# Residue swaps in an antibody Fv against a carrier domain-containing protein

The target is a carrier domain-containing protein from Actinomycetes, possibly a single domain of it.

Target sequence: MMAIERLCELPPAERRAGLEDLVVAEFKTTLMMADDEDLPFDMSYFELGFTSLGITEVKERLETQLGRSVSTNVLFNSPTMERLIAYLADEVLADIFGSMPVDERDTSP

Starting Fv, numbered sequentially along each chain: VH: QVQLVQSGAEVKKPGASVKVSCKASGYTFTDYDLHWVRQAPGQGLEWMGYIDPMIGTAKYNEKFRGKATMTSDTSASTAYMELSSLRSDDTAVYYCARETLRPQVFAYWGQGTTVTVSS VL: DIVMTQSPSTLSASVGDRVTITCKASQDIGTALAWYQQKPGKAPKLLISDASSLQSGVPSRFSGSGSGTEFTLTISSLQPDDFATYFCQQYYSIVTTFGQGTKLEIK

All structures and outcomes here are computed predictions, and none has been tested in the laboratory.

## Round 1: VH Ile55 to Leu

Leucine replaces VH Ile55, a CDR-H2 residue that grazes target Thr56, Lys59 and Thr72. The predicted effect is negative, and the starting design remains the running best. The variant cannot be placed reliably on the target, so its contacts are unknown. The two side chains are similar in size and hydrophobicity, which suggests that branching matters in this setting.

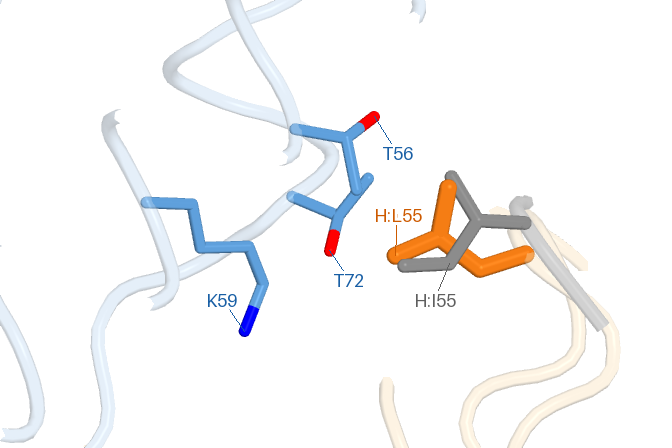
VH Ile55 to Leu, with the old side chain in gray, the new one in orange, and target Thr56, Lys59 and Thr72 in blue. These views use one predicted model apiece and draw its polar contacts as dashes; the text counts only contacts that most of the models share.

## Round 2: VH Ile55 to Asp

The same isoleucine, lightly touching target Thr56, Lys59 and Thr72, becomes aspartate. This swap has a strongly negative predicted effect and is dropped. No dependable binding geometry emerges. Aspartate could in principle pair with target Lys59, but the cost of partly burying a charge may outweigh that attraction.

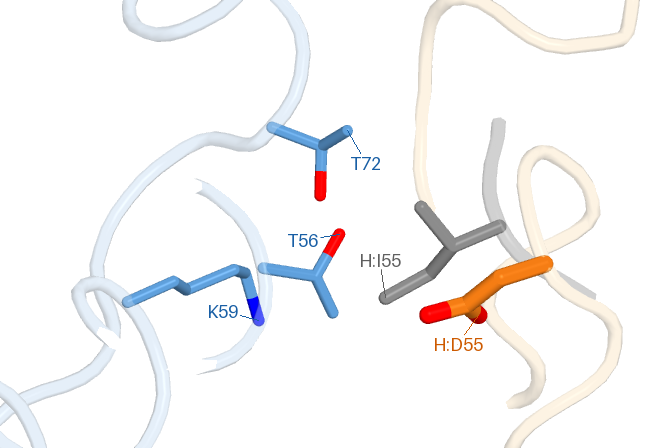
VH Ile55 to Asp beside target Thr56, Lys59 and Thr72.

## Round 3: VH Ile55 to Leu and VL Ser93 to Pro

Leucine again replaces VH Ile55 beside target Thr56, Lys59 and Thr72, while proline replaces VL Ser93, a CDR-L3 residue that brushes target Gly67. Together they have a strongly negative predicted effect, and neither is kept. The modelled complex is too uncertain to assign contacts. The result falls below that of leucine alone, so proline probably adds its own penalty, perhaps by constraining the loop backbone.

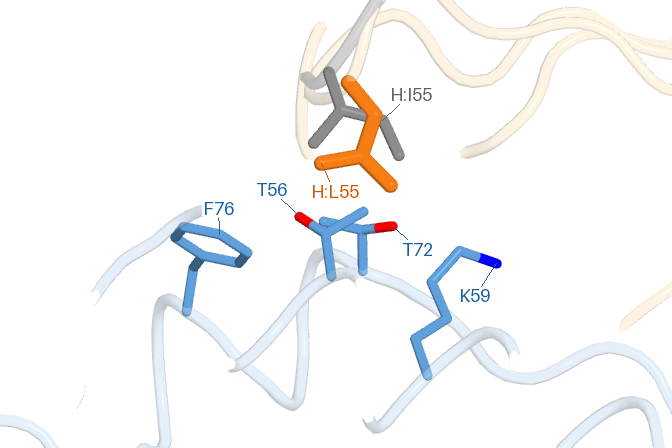
VH Ile55 to Leu, with the variant superimposed on the earlier design's pose, near target Thr56, Lys59, Thr72 and Phe76.

## Round 4: VL Ser93 to Arg

VL Ser93, in marginal contact with target Gly67, becomes arginine. The predicted effect is large and positive, making this variant the running best. Arginine also only grazes Gly67, so the contacts do not explain the gain. One possibility is that a long, positively charged side chain suits nearby acidic groups on the target.

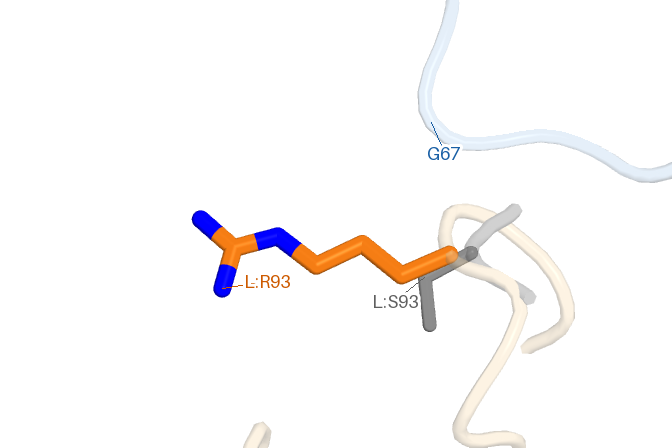
VL Ser93 to Arg next to target Gly67.

## Round 5: VH Lys59 to Arg

Arginine replaces VH Lys59, which forms a salt bridge from CDR-H2 to target Glu63. With a neutral predicted effect, the swap is not carried forward. Arginine makes the same salt bridge, suggesting that either basic side chain serves here.

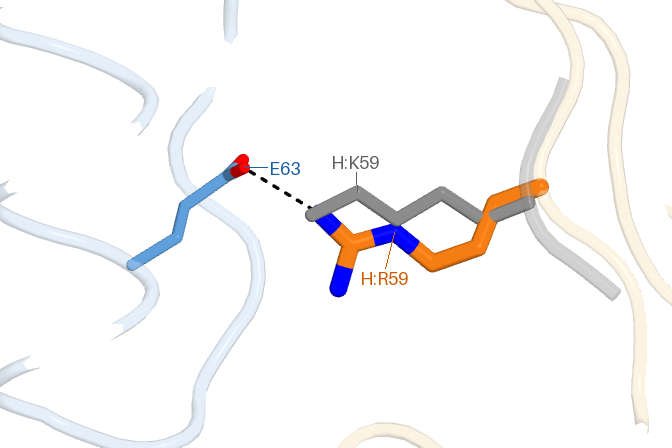
VH Lys59 to Arg with target Glu63.

## Round 6: VH Phe29 to Leu and VH Ile55 to Leu

Leucine replaces both VH Phe29, a CDR-H1 residue with no persistent target contact, and VH Ile55, which skims target Lys59 and Thr72. The pair has a positive predicted effect and joins VL Arg93 in the running best.

VH Leu55 now packs against target Lys59 and Thr72, and VH Asp33 gains a hydrogen bond to target Ser69, while VH Leu29 stays off the interface. Leucine plausibly fits against the hydrocarbon stem of the lysine and the methyl group of the threonine. However, the same swap is unfavorable in round 1, so any benefit seems to depend on VH Leu29, VL Arg93 or both. Neither new leucine can be credited alone.

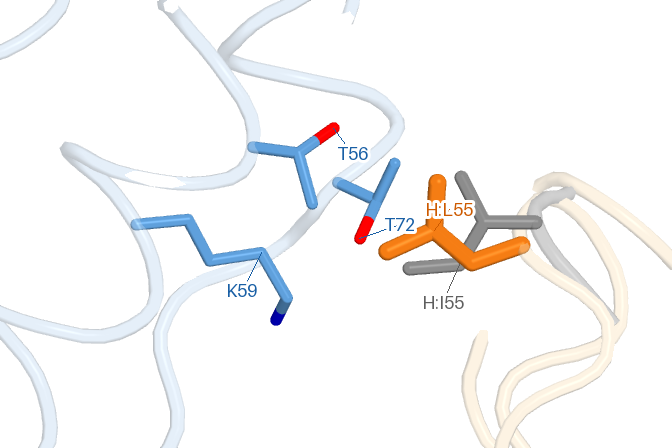
VH Ile55 to Leu among target Thr56, Lys59 and Thr72.

## Round 7: VH Tyr50 to Asn and VH Leu101 to Ile

VH Tyr50 in CDR-H2, which lightly touches target Glu63 and Ser69, becomes asparagine. VH Leu101 in CDR-H3, which rests against target Glu91, becomes isoleucine. The predicted effect is neutral, and the running best stands.

VH Asn50 has no stable contact, whereas VH Ile101 meets target Tyr87 as well as Glu91. The Fv shifts, bringing VL Ser53 against target Pro101 and VL Tyr92 against target Arg68. VH Lys59 also approaches the like-charged target Lys59, and the bond from VH Asp33 to target Ser69 disappears. These gains and costs may cancel.

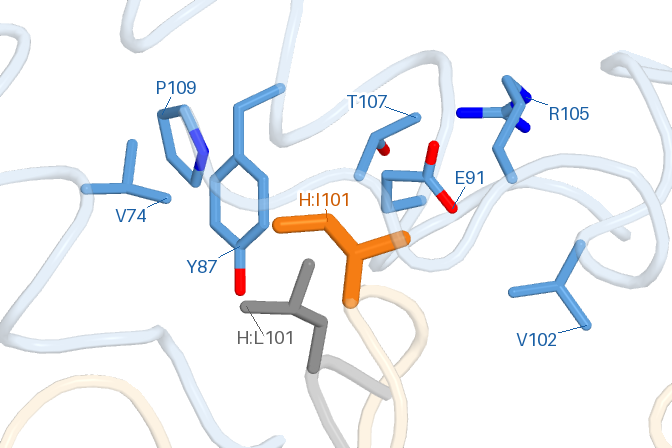
VH Leu101 to Ile with surrounding target residues, including Val74, Tyr87 and Glu91.

## Round 8: VL Arg93 to Pro

Proline replaces VL Arg93, which in the running best now forms a salt bridge with target Glu5. A strongly negative predicted effect follows, so arginine stays. The variant has no trustworthy docked arrangement. Proline removes the charge and may also distort a loop in which both neighbors, VL Tyr92 and Ile94, hydrogen-bond to the target through their backbones. Such distortion would also fit round 3.

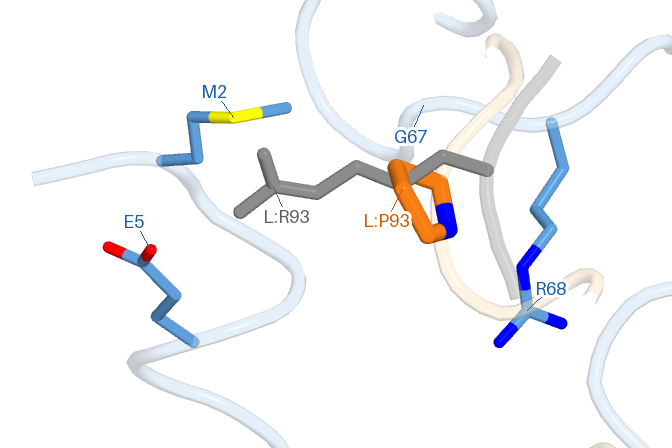
VL Arg93 to Pro near target Met2, Glu5, Gly67 and Arg68.

## Round 9: VH Gln104 to Leu

VH Gln104 in CDR-H3 just reaches target Ser69 and is swapped for leucine. The predicted effect is negative, and glutamine is retained. Leucine makes no lasting target contact. VH Asp33 loses its bond to target Ser69, and VL Ile94 no longer packs against target Gly67 and Arg68. New contacts from VH Thr100, VH Arg102 and VL Ser53 to the target stretch from Met100 to Val102 apparently do not compensate. Glutamine may help organize its neighbors in a way that the nonpolar leucine does not.

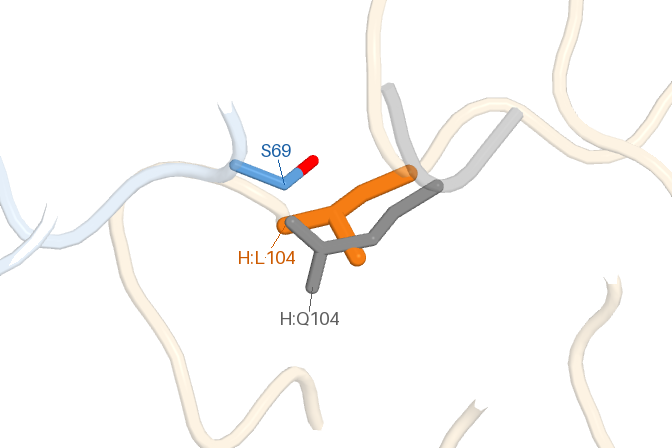
VH Gln104 to Leu beside target Ser69.

## Round 10: VH Gln104 to Gly and VL Tyr91 to Ser

Glycine replaces VH Gln104, which brushes target Ser69, and serine replaces VL Tyr91 in CDR-L3, which brushes target Arg68. The combination is neutral in its predicted effect and is not adopted.

VH Gly104 does not engage the target, and VL Ser91 keeps a faint contact with Arg68. The VH Asp33 bond and VL Ile94 packing are lost as in round 9, while VH Tyr50 settles against target Ser69. Those losses alone therefore seem insufficient to explain round 9. Smaller residues may leave room for compensating contacts.

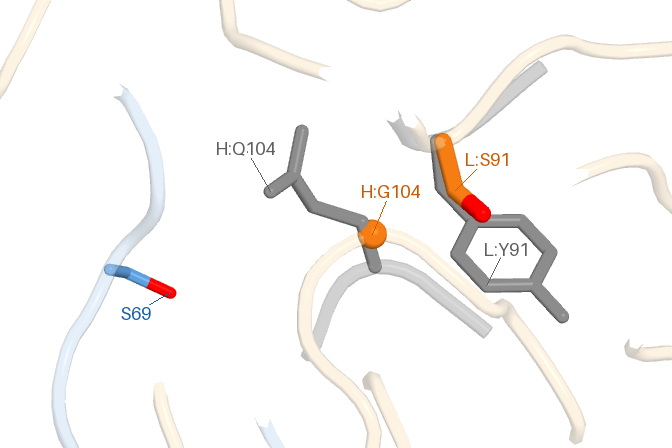
VL Tyr91 to Ser and VH Gln104 to Gly with target Ser69.

## Round 11: VL Ile94 to Tyr

Tyrosine replaces VL Ile94, which packs along target Gly67, Arg68 and Ser69 and shares a main-chain hydrogen bond with Gly67. Here the predicted effect is negative, leaving the running best unchanged.

Tyrosine preserves the bond and packing at Gly67 but gives up Arg68 and Ser69. VH Asp33 also loses its bond to Ser69, although VH Tyr50 gains packing there and VL Ser53 meets target Pro101. The compact, branched isoleucine probably follows this target loop better than a flat ring.

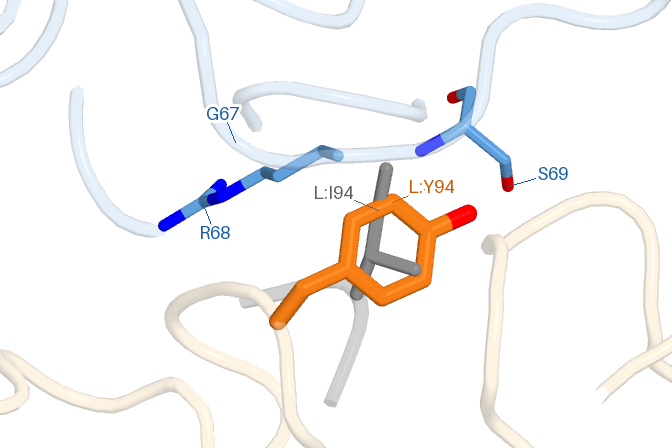
VL Ile94 to Tyr along target Gly67, Arg68 and Ser69.

## Round 12: VH Leu55 to Ser and VH Gln104 to Tyr

VH Leu55, packed against target Lys59 and Thr72, becomes serine, and VH Gln104, at the edge of target Ser69, becomes tyrosine. The predicted effect is large and negative, and both swaps are discarded. The Fv cannot be positioned with confidence. Lost nonpolar packing at VH position 55, crowding at VH position 104, or both could be responsible.

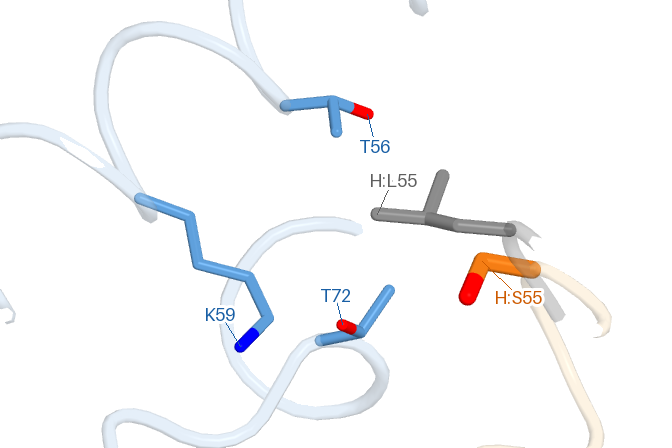
VH Leu55 to Ser near target Thr56, Lys59 and Thr72.

## Round 13: VL Gly30 to Leu

VL Gly30 in CDR-L1 has no consistent target contact and is changed to leucine. Its predicted effect being positive, this swap enters the running best. Leucine packs against Asp95 in a target helix. It cannot pair with the charge, so the gain likely comes from covering surface that glycine, lacking a side chain, cannot reach.

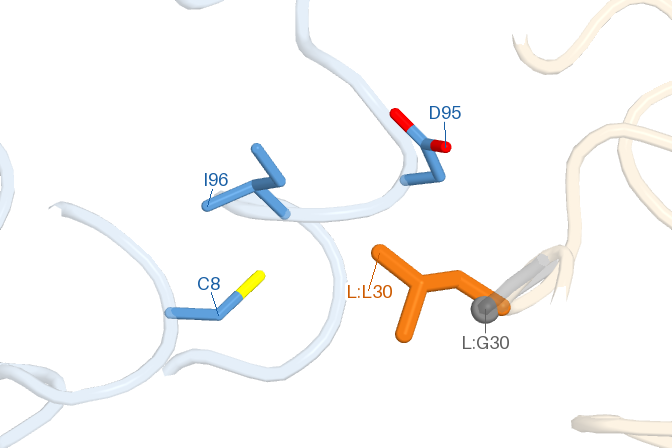
VL Gly30 to Leu with target Cys8, Asp95 and Ile96.

## Round 14: VH Glu99 to Val

Valine replaces VH Glu99, a CDR-H3 residue without a stable target contact. The predicted effect is negligible, and glutamate stays. Valine likewise remains clear of the target, which may explain the tolerance. A salt bridge appears between VH Asp52 and target Lys59 without a net benefit.

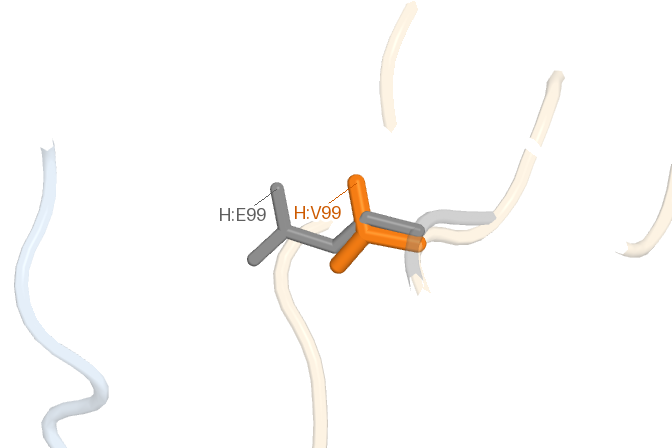
VH Glu99 to Val, with no target residue near enough to draw.

## Round 15: VH Ala107 to Gly and VL Leu30 to Gly

Glycine replaces both VH Ala107, a CDR-H3 residue that does not steadily touch the target, and VL Leu30, which lies against target Asp95. The two swaps yield a negative predicted effect and are not kept. Neither glycine engages the target, although VH Lys59 regains its salt bridge with target Glu63. Given round 13, the lost Asp95 packing is the likely cause, but added flexibility in CDR-H3 may contribute.

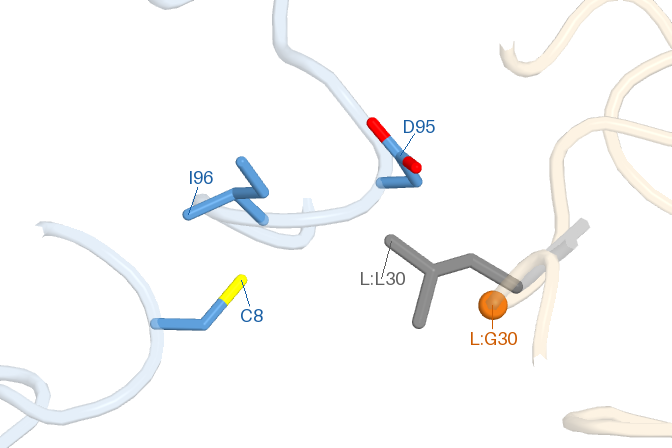
VL Leu30 to Gly beside target Cys8, Asp95 and Ile96.

## Round 16: VH Leu101 to Asp and VL Tyr92 to Phe

VH Leu101, packed against target Glu91, becomes aspartate. VL Tyr92, which rests on target Ile4 and hydrogen-bonds through its backbone to target Arg68, becomes phenylalanine. Overall the predicted effect is neutral, and the running best holds.

VH Asp101 still contacts Glu91 but brings like charges together. VL Phe92 keeps the tyrosine's interactions and adds packing against Arg68, suggesting that the hydroxyl is dispensable. Both swaps may be tolerated, or the added packing may offset the repulsion.

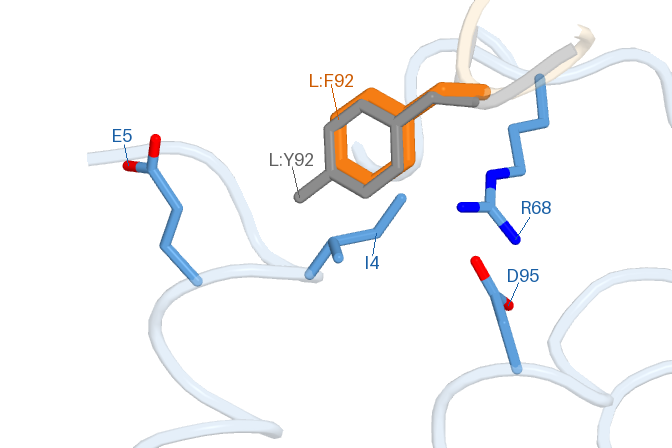
VL Tyr92 to Phe among target Ile4, Glu5, Arg68 and Asp95.

## Final design: VH Phe29 to Leu, VH Ile55 to Leu, VL Gly30 to Leu and VL Ser93 to Arg

The overall best is the design from round 13. Relative to the start, its predicted effect is strongly positive, and its interface is modelled with confidence.

Final sequences: VH: QVQLVQSGAEVKKPGASVKVSCKASGYTLTDYDLHWVRQAPGQGLEWMGYIDPMLGTAKYNEKFRGKATMTSDTSASTAYMELSSLRSDDTAVYYCARETLRPQVFAYWGQGTTVTVSS VL: DIVMTQSPSTLSASVGDRVTITCKASQDILTALAWYQQKPGKAPKLLISDASSLQSGVPSRFSGSGSGTEFTLTISSLQPDDFATYFCQQYYRIVTTFGQGTKLEIK

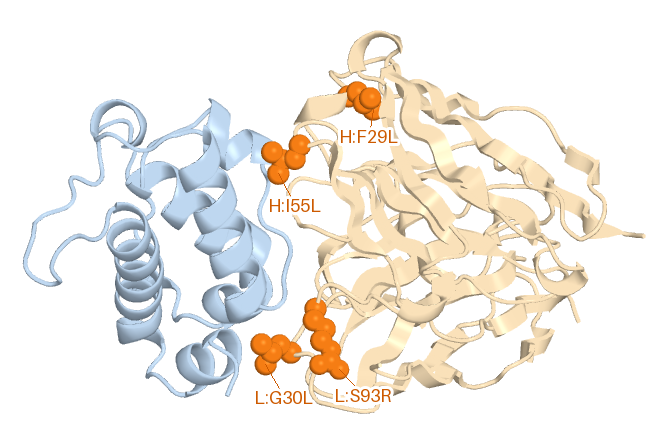
The whole final complex, with the target in pale blue, the Fv in pale orange, and side chains that differ from the start as orange spheres.

## What the predictions favor

The predictions favor a binder that holds the target loop from Gly67 to Ser69 and extends onto the neighboring helices. In CDR-L3, this means an aromatic residue at VL position 92 against target Ile4 and a branched aliphatic residue at VL position 94 along the loop, both making backbone hydrogen bonds. Arginine is preferred between them, although its salt bridge to target Glu5 appears in only some models. VL Leu30 extends the packing to target Asp95.

Around target Thr72, the favored arrangement has nonpolar VH Met54 and Leu55, a hydrogen bond from VH Asp52, and VH Asp31 against target Asn73. VH Leu55 is supported only alongside VH Leu29 and VL Arg93. VH Leu101, Arg102 and Pro103 together cover target Glu91, Val92 and Ser69, despite the closeness of VH Arg102 to the like-charged target Arg68. Among these VH contact positions only 55 and 101 are varied, so the case for the others rests on modelled contacts.

The predictions disfavor proline at VL position 93, tyrosine at VL position 94, glycine at VL position 30, aspartate and possibly serine at VH position 55, and leucine and possibly tyrosine at VH position 104.